# A minibinder against an alphaproteobacterial oxidoreductase

The starting design is a 71-residue minibinder that lays its second and third helices across a loop-rich surface of its target, an oxidoreductase from Alphaproteobacteria.

Target: MFKHTVKDVFTPAECAEIIALAENAEMTDGGLVGGVQHAIRRARISWLDDQGSAAFVMDRILATVAAANREAFQFDITDFKERLQVAAYDETDEGHYDWHSDIGDGPIARQRKLTIVVQLTPPAHYDGGSLDLDLGSTKWSAPREQGSATLFASFMLHRVTPVSSGRRYSLTCWCHGPSFR

Starting design: MDKKELLRIFGYSDLENLYDMIVFGVKSNLSEELVLKMVKHFNPEFYEEFVKYLENGGSFEDFLEEFEDLF

In silico complex, binder last:
């Protein structure tokens, strides 16, 4: 299986807390480094600490990934080498992330196997900002419910459509492992 | 496809990810169209070579068997 959804990973109160943690940790421009890819993403990001008041976030993500992996993917996930990322996509600049896979340059991003994205913002608070996956002949849009998660293989092409009103926050974790064999 | 030539052009790391991407596509029963979109997005130059390989009678499975000893 290459995608899976989970309801109620975080409560609304927990989603609001995660947003607050990200804003207190200073959000920076998440545009792509390297010039040529500059126009692909317009977002602000924060990397959450996995200790202290933020520890519950990583613990919940690990449990959610483990359960989804047993049920749906059965990938050989050996590591979580990256901090959790909170991204904000804002109406003021039509925040977006165009079609991409999560397989990046460098030794850590090359090893990404499974991606989990949590919807943090109540769906009534923004327009646009759809998480879409390219399934070949069709496009699939992830559920928008606050606190729900979508998991997908990191090779899958996906996007966040432009935010036309409000601001969308999401939480992402990348899970790492050896080559599929 | 010539393994030595591909390693020289694309490098081991990129070829490993391309191989892994195609393994994933085959094992997950993704359509060939979707896997080719993923390959093209990751490395357009390799995509062009891989399409030629397919047009000349190769298959996804043939590629995986030929290159399995590198990865």
């Amino acid at each position: 299986m290459f995608k899976h959804t989970v309801k109620d990973v975080f409560t609304p109160a927990e989603c609001a807390e995660i947003i607050a943690l990200a804003e207190n940790a200073e959000m920076t421009d998440g545009g792509l480094v390297g010039g040529v890819q500059h126009a692909i993403r317009r977002a602000r990001i924060s990397w959450l600490d996995d200790q202290g008041s933020a520890a519950f976030v990583m613990d919940r993500i690990l449990a959610t990934v483990a359960a989804a992996n047993r049920e749906a993917f059965q990938f050989d996930i050996t590591d979580f080498k990256e901090r959790l990322q909170v991204a904000a996509y804002d109406e003021t600049d039509e925040g977006h992330y165009d079609w991409h896979s999560d397989i990046g340059d460098g030794p850590i991003a090359r090893q990404r196997k499974l991606t989990i994205v949590v919807q943090l913002t109540p769906p009534a608070h923004y327009d646009g900002g759809s998480l879409d996956l390219d399934l070949g002949s069709t496009k699939w849009s992830a559920p928008r419910e606050q606190g729900s998660a979508t998991l997908f293989a990191s090779f899958m092409l996906h996007r966040v459509t432009p935010v036309s009103s409000g601001r969308r926050y999401s939480l992402t974790c990348w899970c790492h492992g050896p080559s599929f064999r | 496809m010539d393994k030595k030539e591909l390693l020289r052009i694309f490098g081991y790391s990129d070829l490993e990810n391309l191989y892994d991407m195609i393994v994933f596509g085959v094992k997950s029963n993704l359509s060939e169209e979707l896997v080719l979109k993923m390959v093209k997005h990751f490395n357009p130059e390799f995509y062009e070579e891989f399409v030629k390989y397919l047009e000349n009678g190769g298959s996804f499975e043939d590629f995986l068997e030929e290159f399995e000893d590198l990865f």

Helix 2 runs from the target's basic R110 and K113 to an aromatic patch around F155 and F180. Helix 3 covers the target's D134, L157 and W99. Every structure and binding effect here is computed rather than measured. Each mutant is made from the best binder so far, the incumbent, and compared with it.

## Helix 3 and the aromatic patch

Binder H41, in helix 3, hydrogen-bonds to the target's W99 backbone and rests against H100 and L157. Is H41→T predicted to give a stronger or weaker binder?

Much weaker. No reliable pose emerges, so the threonine's contacts are unknown. The starting design may depend on histidine's reach to hold this end of the helix.

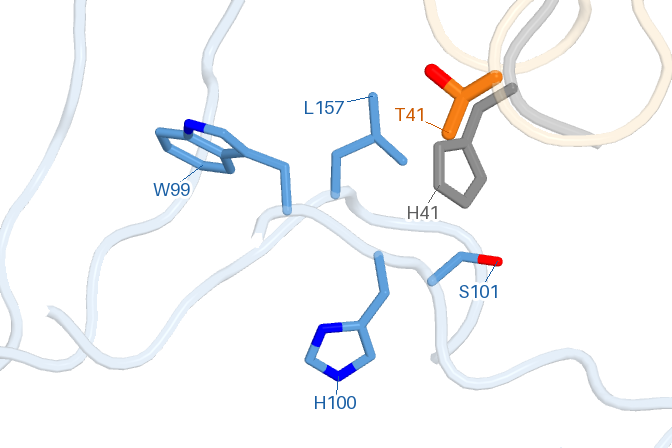
H41→T laid onto the earlier pose near target W99, H100 and L157, with the old side chain gray, the new one orange and target residues blue. Here and below, any dashes link polar atoms that lie close in one sampled model; some don't hold up in repeat predictions, and the text doesn't count them.

Binder M38, in helix 3, lies against target F155 and L157. Is M38→I predicted to strengthen or weaken binding?

Neither, and the incumbent stays. Isoleucine meets the same residues, suggesting that either hydrophobic side chain serves. Elsewhere, binder S13 gains a hydrogen bond to target R110.

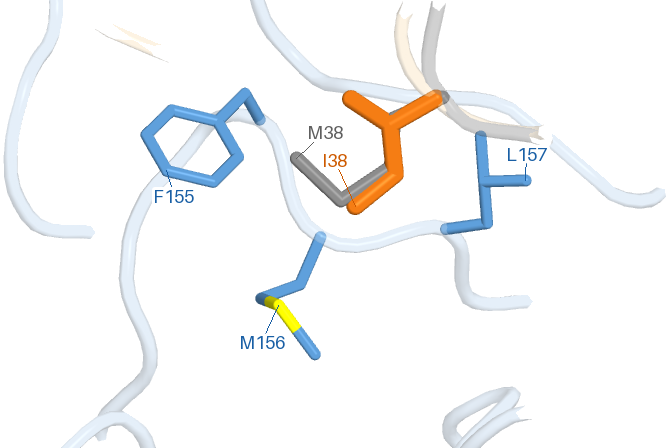
M38→I beside target F155, M156 and L157.

Binder F24, in helix 2, nestles among target F2, F75, A153, F155 and F180. What does F24→M do to predicted binding strength?

It lowers it. Methionine loses touch with target F2 and A153, and binder H41 loses its hydrogen bond. A broad ring probably fills this aromatic hollow better than a thin, flexible chain.

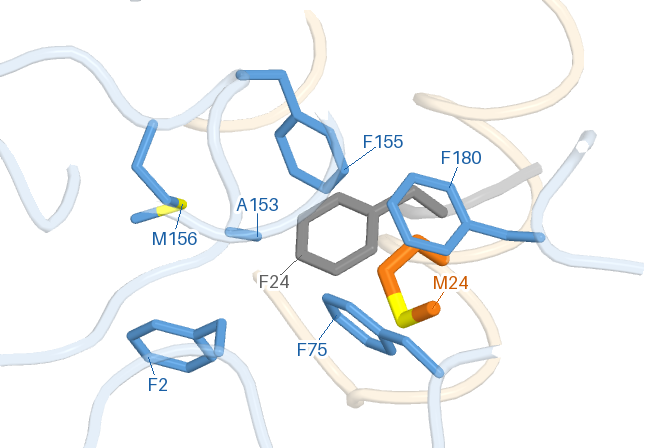
F24→M among target F2, F75, A153, F155 and F180.

Binder L30, in the loop between the helices, touches target F2, while binder K37 salt-bridges to target D134 and hydrogen-bonds to the G136 backbone. Do L30→F and K37→M favor or disfavor complex formation?

They are predicted to disfavor it strongly, and no dependable pose is found. Methionine cannot form lysine's salt bridge, but the bulkier loop residue could also be responsible.

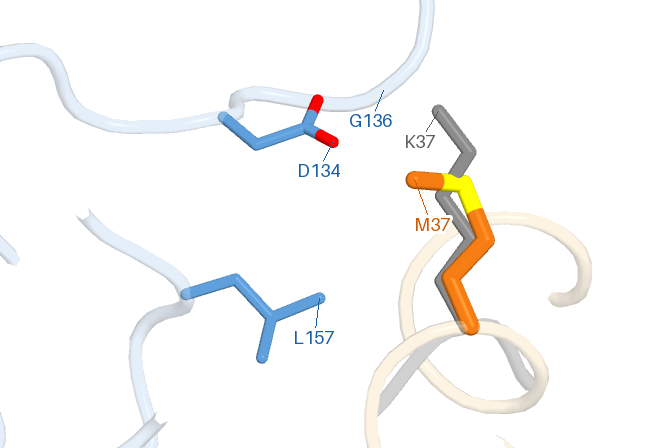
K37→M near target D134, G136 and L157.

## The polar contacts of both helices

In helix 2, binder E16 grazes target S179. Binder D20 salt-bridges to target K113, hydrogen-bonds to the F180 backbone and touches F155 and S179. Would predicted binding be better or worse after E16→Q and D20→M?

Far worse. Q16 hydrogen-bonds to target S179, but M20 offers only packing, and binder K37 and H41 lose their bonds to the target backbone. Removing the charge opposite target K113 is a plausible cause, though it is not isolated.

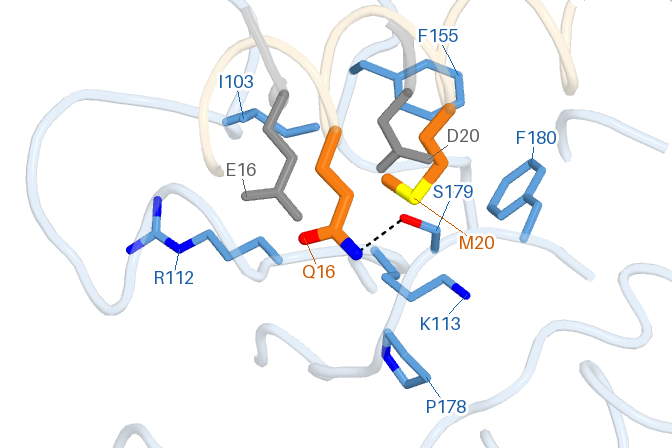
D20→M and E16→Q near target K113, F155, S179 and F180.

Binder N17 hydrogen-bonds to the target's R110 backbone, and D20 pairs with target K113. In helix 3, L34 lies along target D134 to G136, and F42 touches target I103. Is the mutant with N17→V, D20→E, L34→Y and F42→K expected to be a stronger or weaker binder?

Stronger, and all four mutations carry forward. V17 leans on target R110, and E20 keeps the aspartate's polar bonds. Y34 hydrogen-bonds to the backbone of target D134 and L157. K42 bonds to the target's I103 backbone and salt-bridges to D105, while binder K37 loses its bond to target G136. The added polar pairings may explain the gain, but no single mutation can be credited.

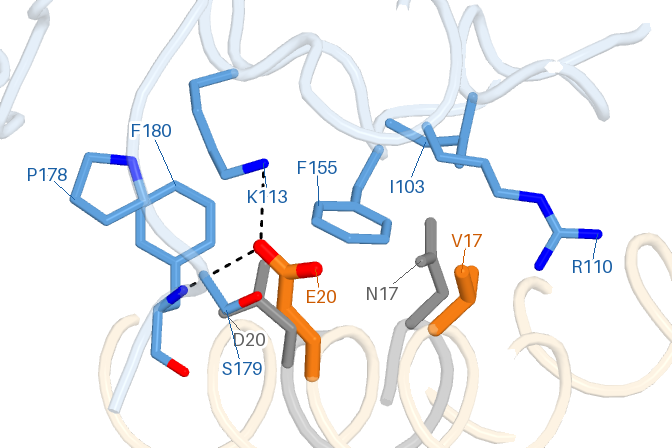
D20→E and N17→V near target R110, K113, F155 and F180.

Binder K27, in helix 2, touches target R181 and hydrogen-bonds to its backbone. Binder H41 still bonds to target W99 and contacts H100 and L157. Are K27→I and H41→T predicted to strengthen or weaken binding?

To strengthen it, and both join the incumbent. I27 rests against target F180 and R181, while T41 touches only target L157. H41→T alone is very costly in the starting design, so the contacts acquired since, or the new isoleucine, probably make histidine dispensable.

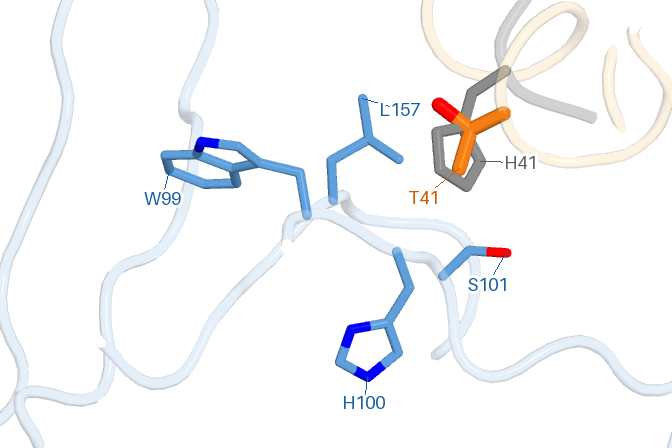
H41→T beside target W99, H100 and L157.

Binder S13 skims target R110, E20 pairs with target K113, Y34 bonds to the backbone of target D134 and L157, and T41 touches that same leucine. How do S13→Q, E20→F, Y34→K and T41→S affect predicted binding strength?

It falls sharply, leaving no trustworthy pose. Losing the acid at position 20 is one suspect among several.

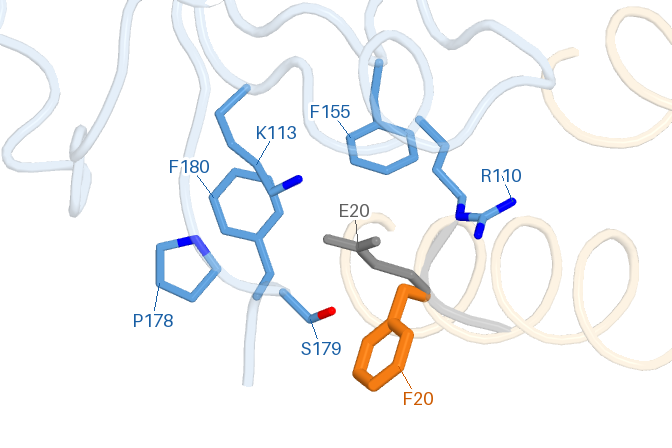
E20→F laid onto the earlier pose near target K113, F155 and F180.

## The end of helix 2 and the start of helix 3

Binder S28, late in helix 2, only brushes target F2. Is complex formation favored or disfavored by S28→A?

Neither, by prediction, so serine stays. Alanine is just as marginal a contact for target F2, which suggests little direct contribution from either side chain.

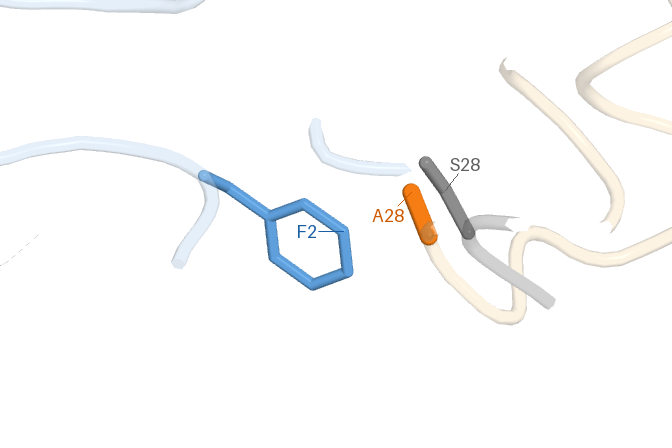
S28→A beside target F2.

Given that same glancing contact with target F2, would the binder be expected to bind better or worse after S28→H?

About the same, and the incumbent stands. Histidine reaches target F2 and F180, but binder L30 leaves target M156, so gain and loss may cancel.

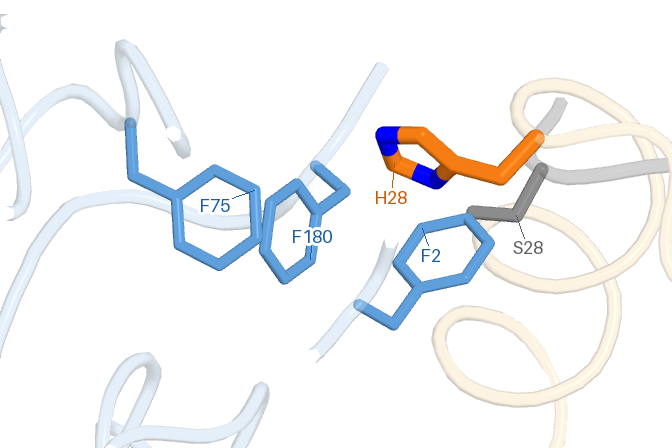
S28→H near target F2, F75 and F180.

Binder Y34 hydrogen-bonds to the backbone of target D134 and L157 and also covers G136 and M156. Is the Y34→N mutant predicted to be a stronger or weaker binder?

It is about on par, and tyrosine is kept. N34 touches only target L135, but binder E33 and K37 pick up target G136, and binder F24 trades target M156 for F75. These adjustments may make up for the missing ring.

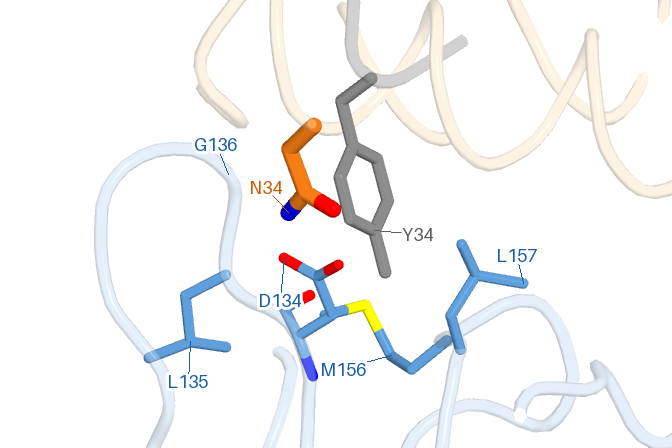
Y34→N near target D134, L135, G136 and L157.

## The middle and start of helix 2

Binder E20 and K42 salt-bridge to target K113 and D105 respectively, and each bonds to the target backbone. Are E20→L and K42→W predicted to strengthen or weaken binding?

To weaken it greatly. L20 makes only faint contact with target R110, S179 and F180, while W42 hydrogen-bonds to target D105. The lost charge pairs are the likely cause, though their shares cannot be separated.

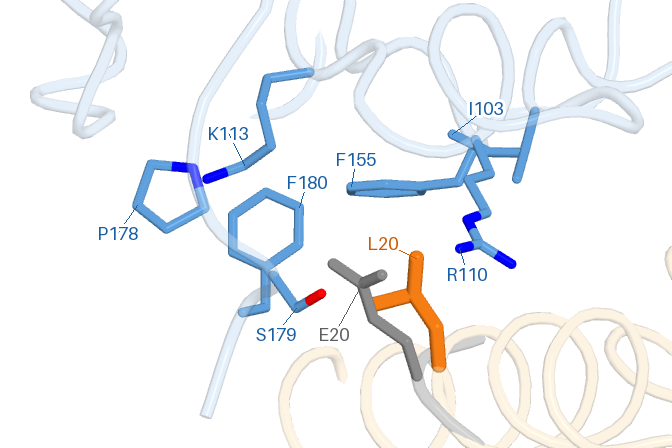
E20→L near target R110, K113, S179 and F180.

Binder M21 sits against target F155. What is the impact of M21→W on predicted binding strength?

It drops steeply, and the complex has no convincing pose. A large, rigid indole probably cannot fit where methionine bends into place.

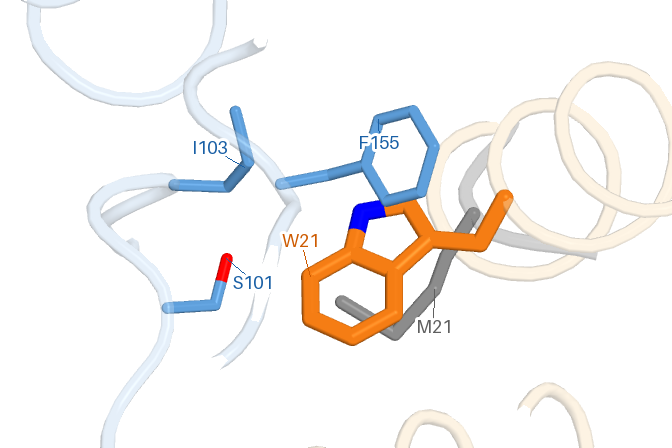
M21→W near target S101, I103 and F155.

Binder D14, early in helix 2, pairs with target R110 in the starting design but has no lasting contact in the incumbent. Is complex formation favored or disfavored by D14→T?

It is predicted to be favored, and this mutant becomes the incumbent. T14 merely grazes target D105, but binder S13 now bonds to that residue's backbone, and binder E16 salt-bridges to target R110. Removing a negative charge near the target's D105 may let the helix settle closer.

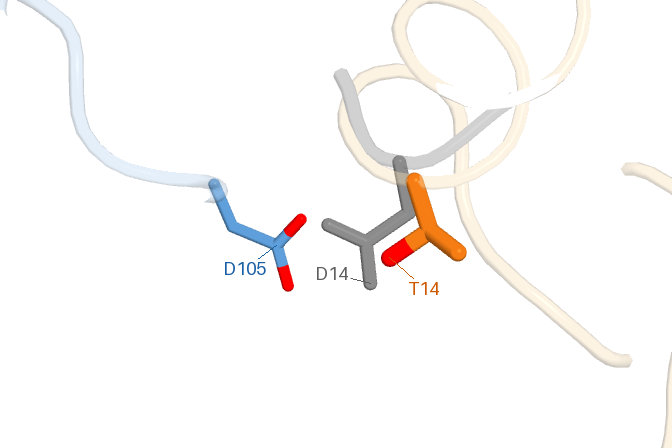
D14→T beside target D105.

## Helix 3 and the connecting loop

Binder Y34 bonds to the backbone of target D134 and L157, and binder M38 contacts target F155 and L157. Would predicted binding be better or worse after Y34→R and M38→V?

Far worse. R34 salt-bridges to target D134, and V38 retains only target L157. The pose shifts, and binder S13, V17 and E20 all lose interactions. Since Y34→N and M38→I are each tolerated, the trouble may lie in arginine's charge, valine's short reach or the combination.

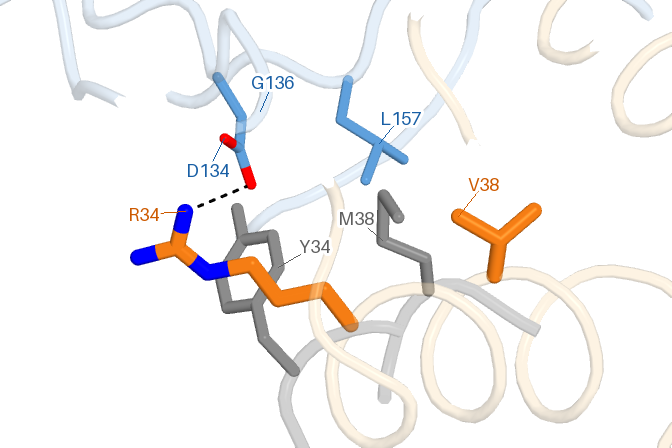
Y34→R and M38→V near target D134, G136 and L157, with the old binder laid onto the new pose.

Binder S28 now lightly touches target M1. On this incumbent, is S28→A predicted to give a stronger or weaker binder?

Weaker, unlike before. Alanine has no stable contact, binder E20 loses its salt bridge to target K113, and binder V23 and L30 part from target R181 and M156. Local contacts do not explain these wider losses.

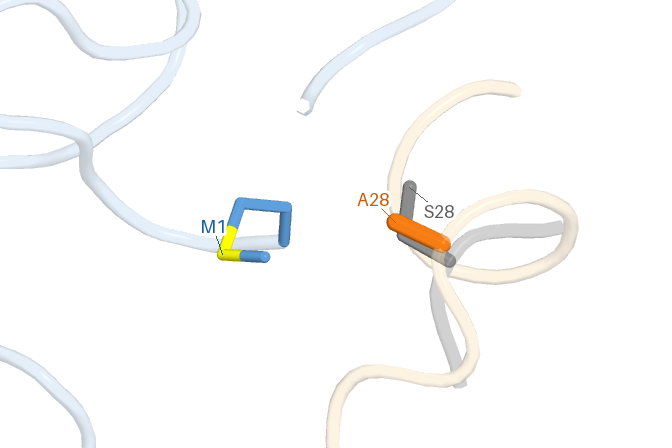
S28→A beside target M1.

Binder V17 meets target R110, I27 meets target F180 and R181, S28 brushes target M1, and L30 touches target M156. Are V17→I, I27→H, S28→R and L30→Y predicted to strengthen or weaken binding?

To weaken it greatly. I17 keeps target R110, H27 and R28 bond to the backbone of target R181 and F73 respectively, and Y30 touches target F2 and M156. However, binder S13 swaps its bond from target D105 to R110, and binder F24 loses target M156. Crowding around the loop is possible, but the contacts give no clear explanation.

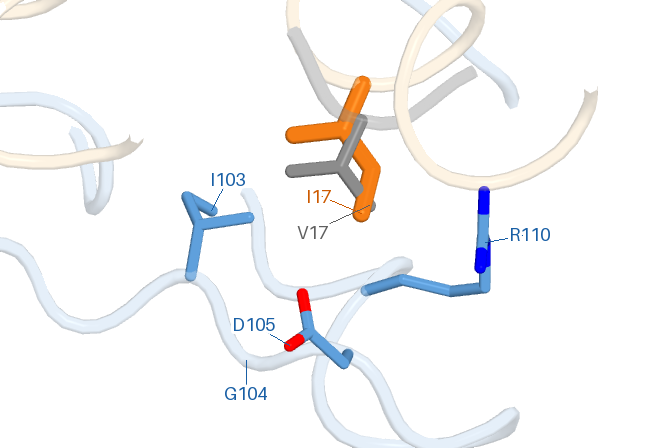
V17→I near target I103, D105 and R110.

## The whole interface

The best design carries D14→T, N17→V, D20→E, K27→I, L34→Y, H41→T and F42→K. It is predicted to bind far better than the starting design, with a confidently modelled interface.

Final design: MDKKELLRIFGYSTLEVLYEMIVFGVISNLSEEYVLKMVKTKNPEFYEEFVKYLENGGSFEDFLEEFEDLF

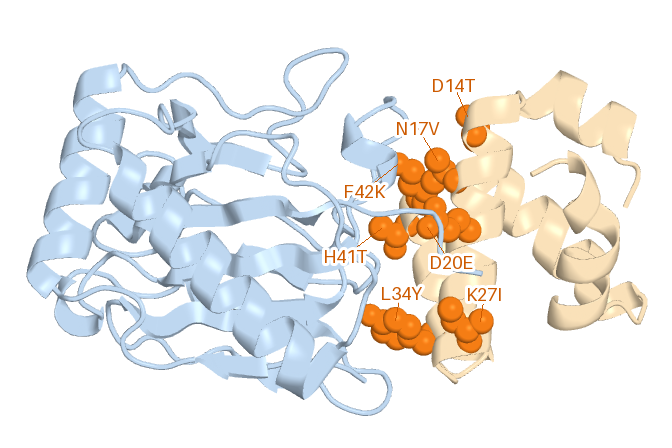
The final complex, with the target pale blue, the binder pale orange and side chains that differ from the start as orange spheres.

The predictions favor a hydrophobic center over the target's F155, L157 and F180, built from a ring at binder position 24, methionine at 21, and methionine or isoleucine at 38. Around it they favor matched charges: an acid at 20 for target K113, glutamate at 16 for target R110, and lysines at 37 and 42 for target D134 and D105, although no mutant isolates these pairs. Position 14 does better with neutral threonine than with aspartate. Binder V17, I27, Y34 and T41 suit the surface in combination, and asparagine can stand in at 34.

The predictions argue against tryptophan at 21, nonpolar residues at 20 and, more tentatively, positive charge at 34 or added bulk at 30. They also warn that a mutation's effect at 28 or 41 depends on the rest of the binder.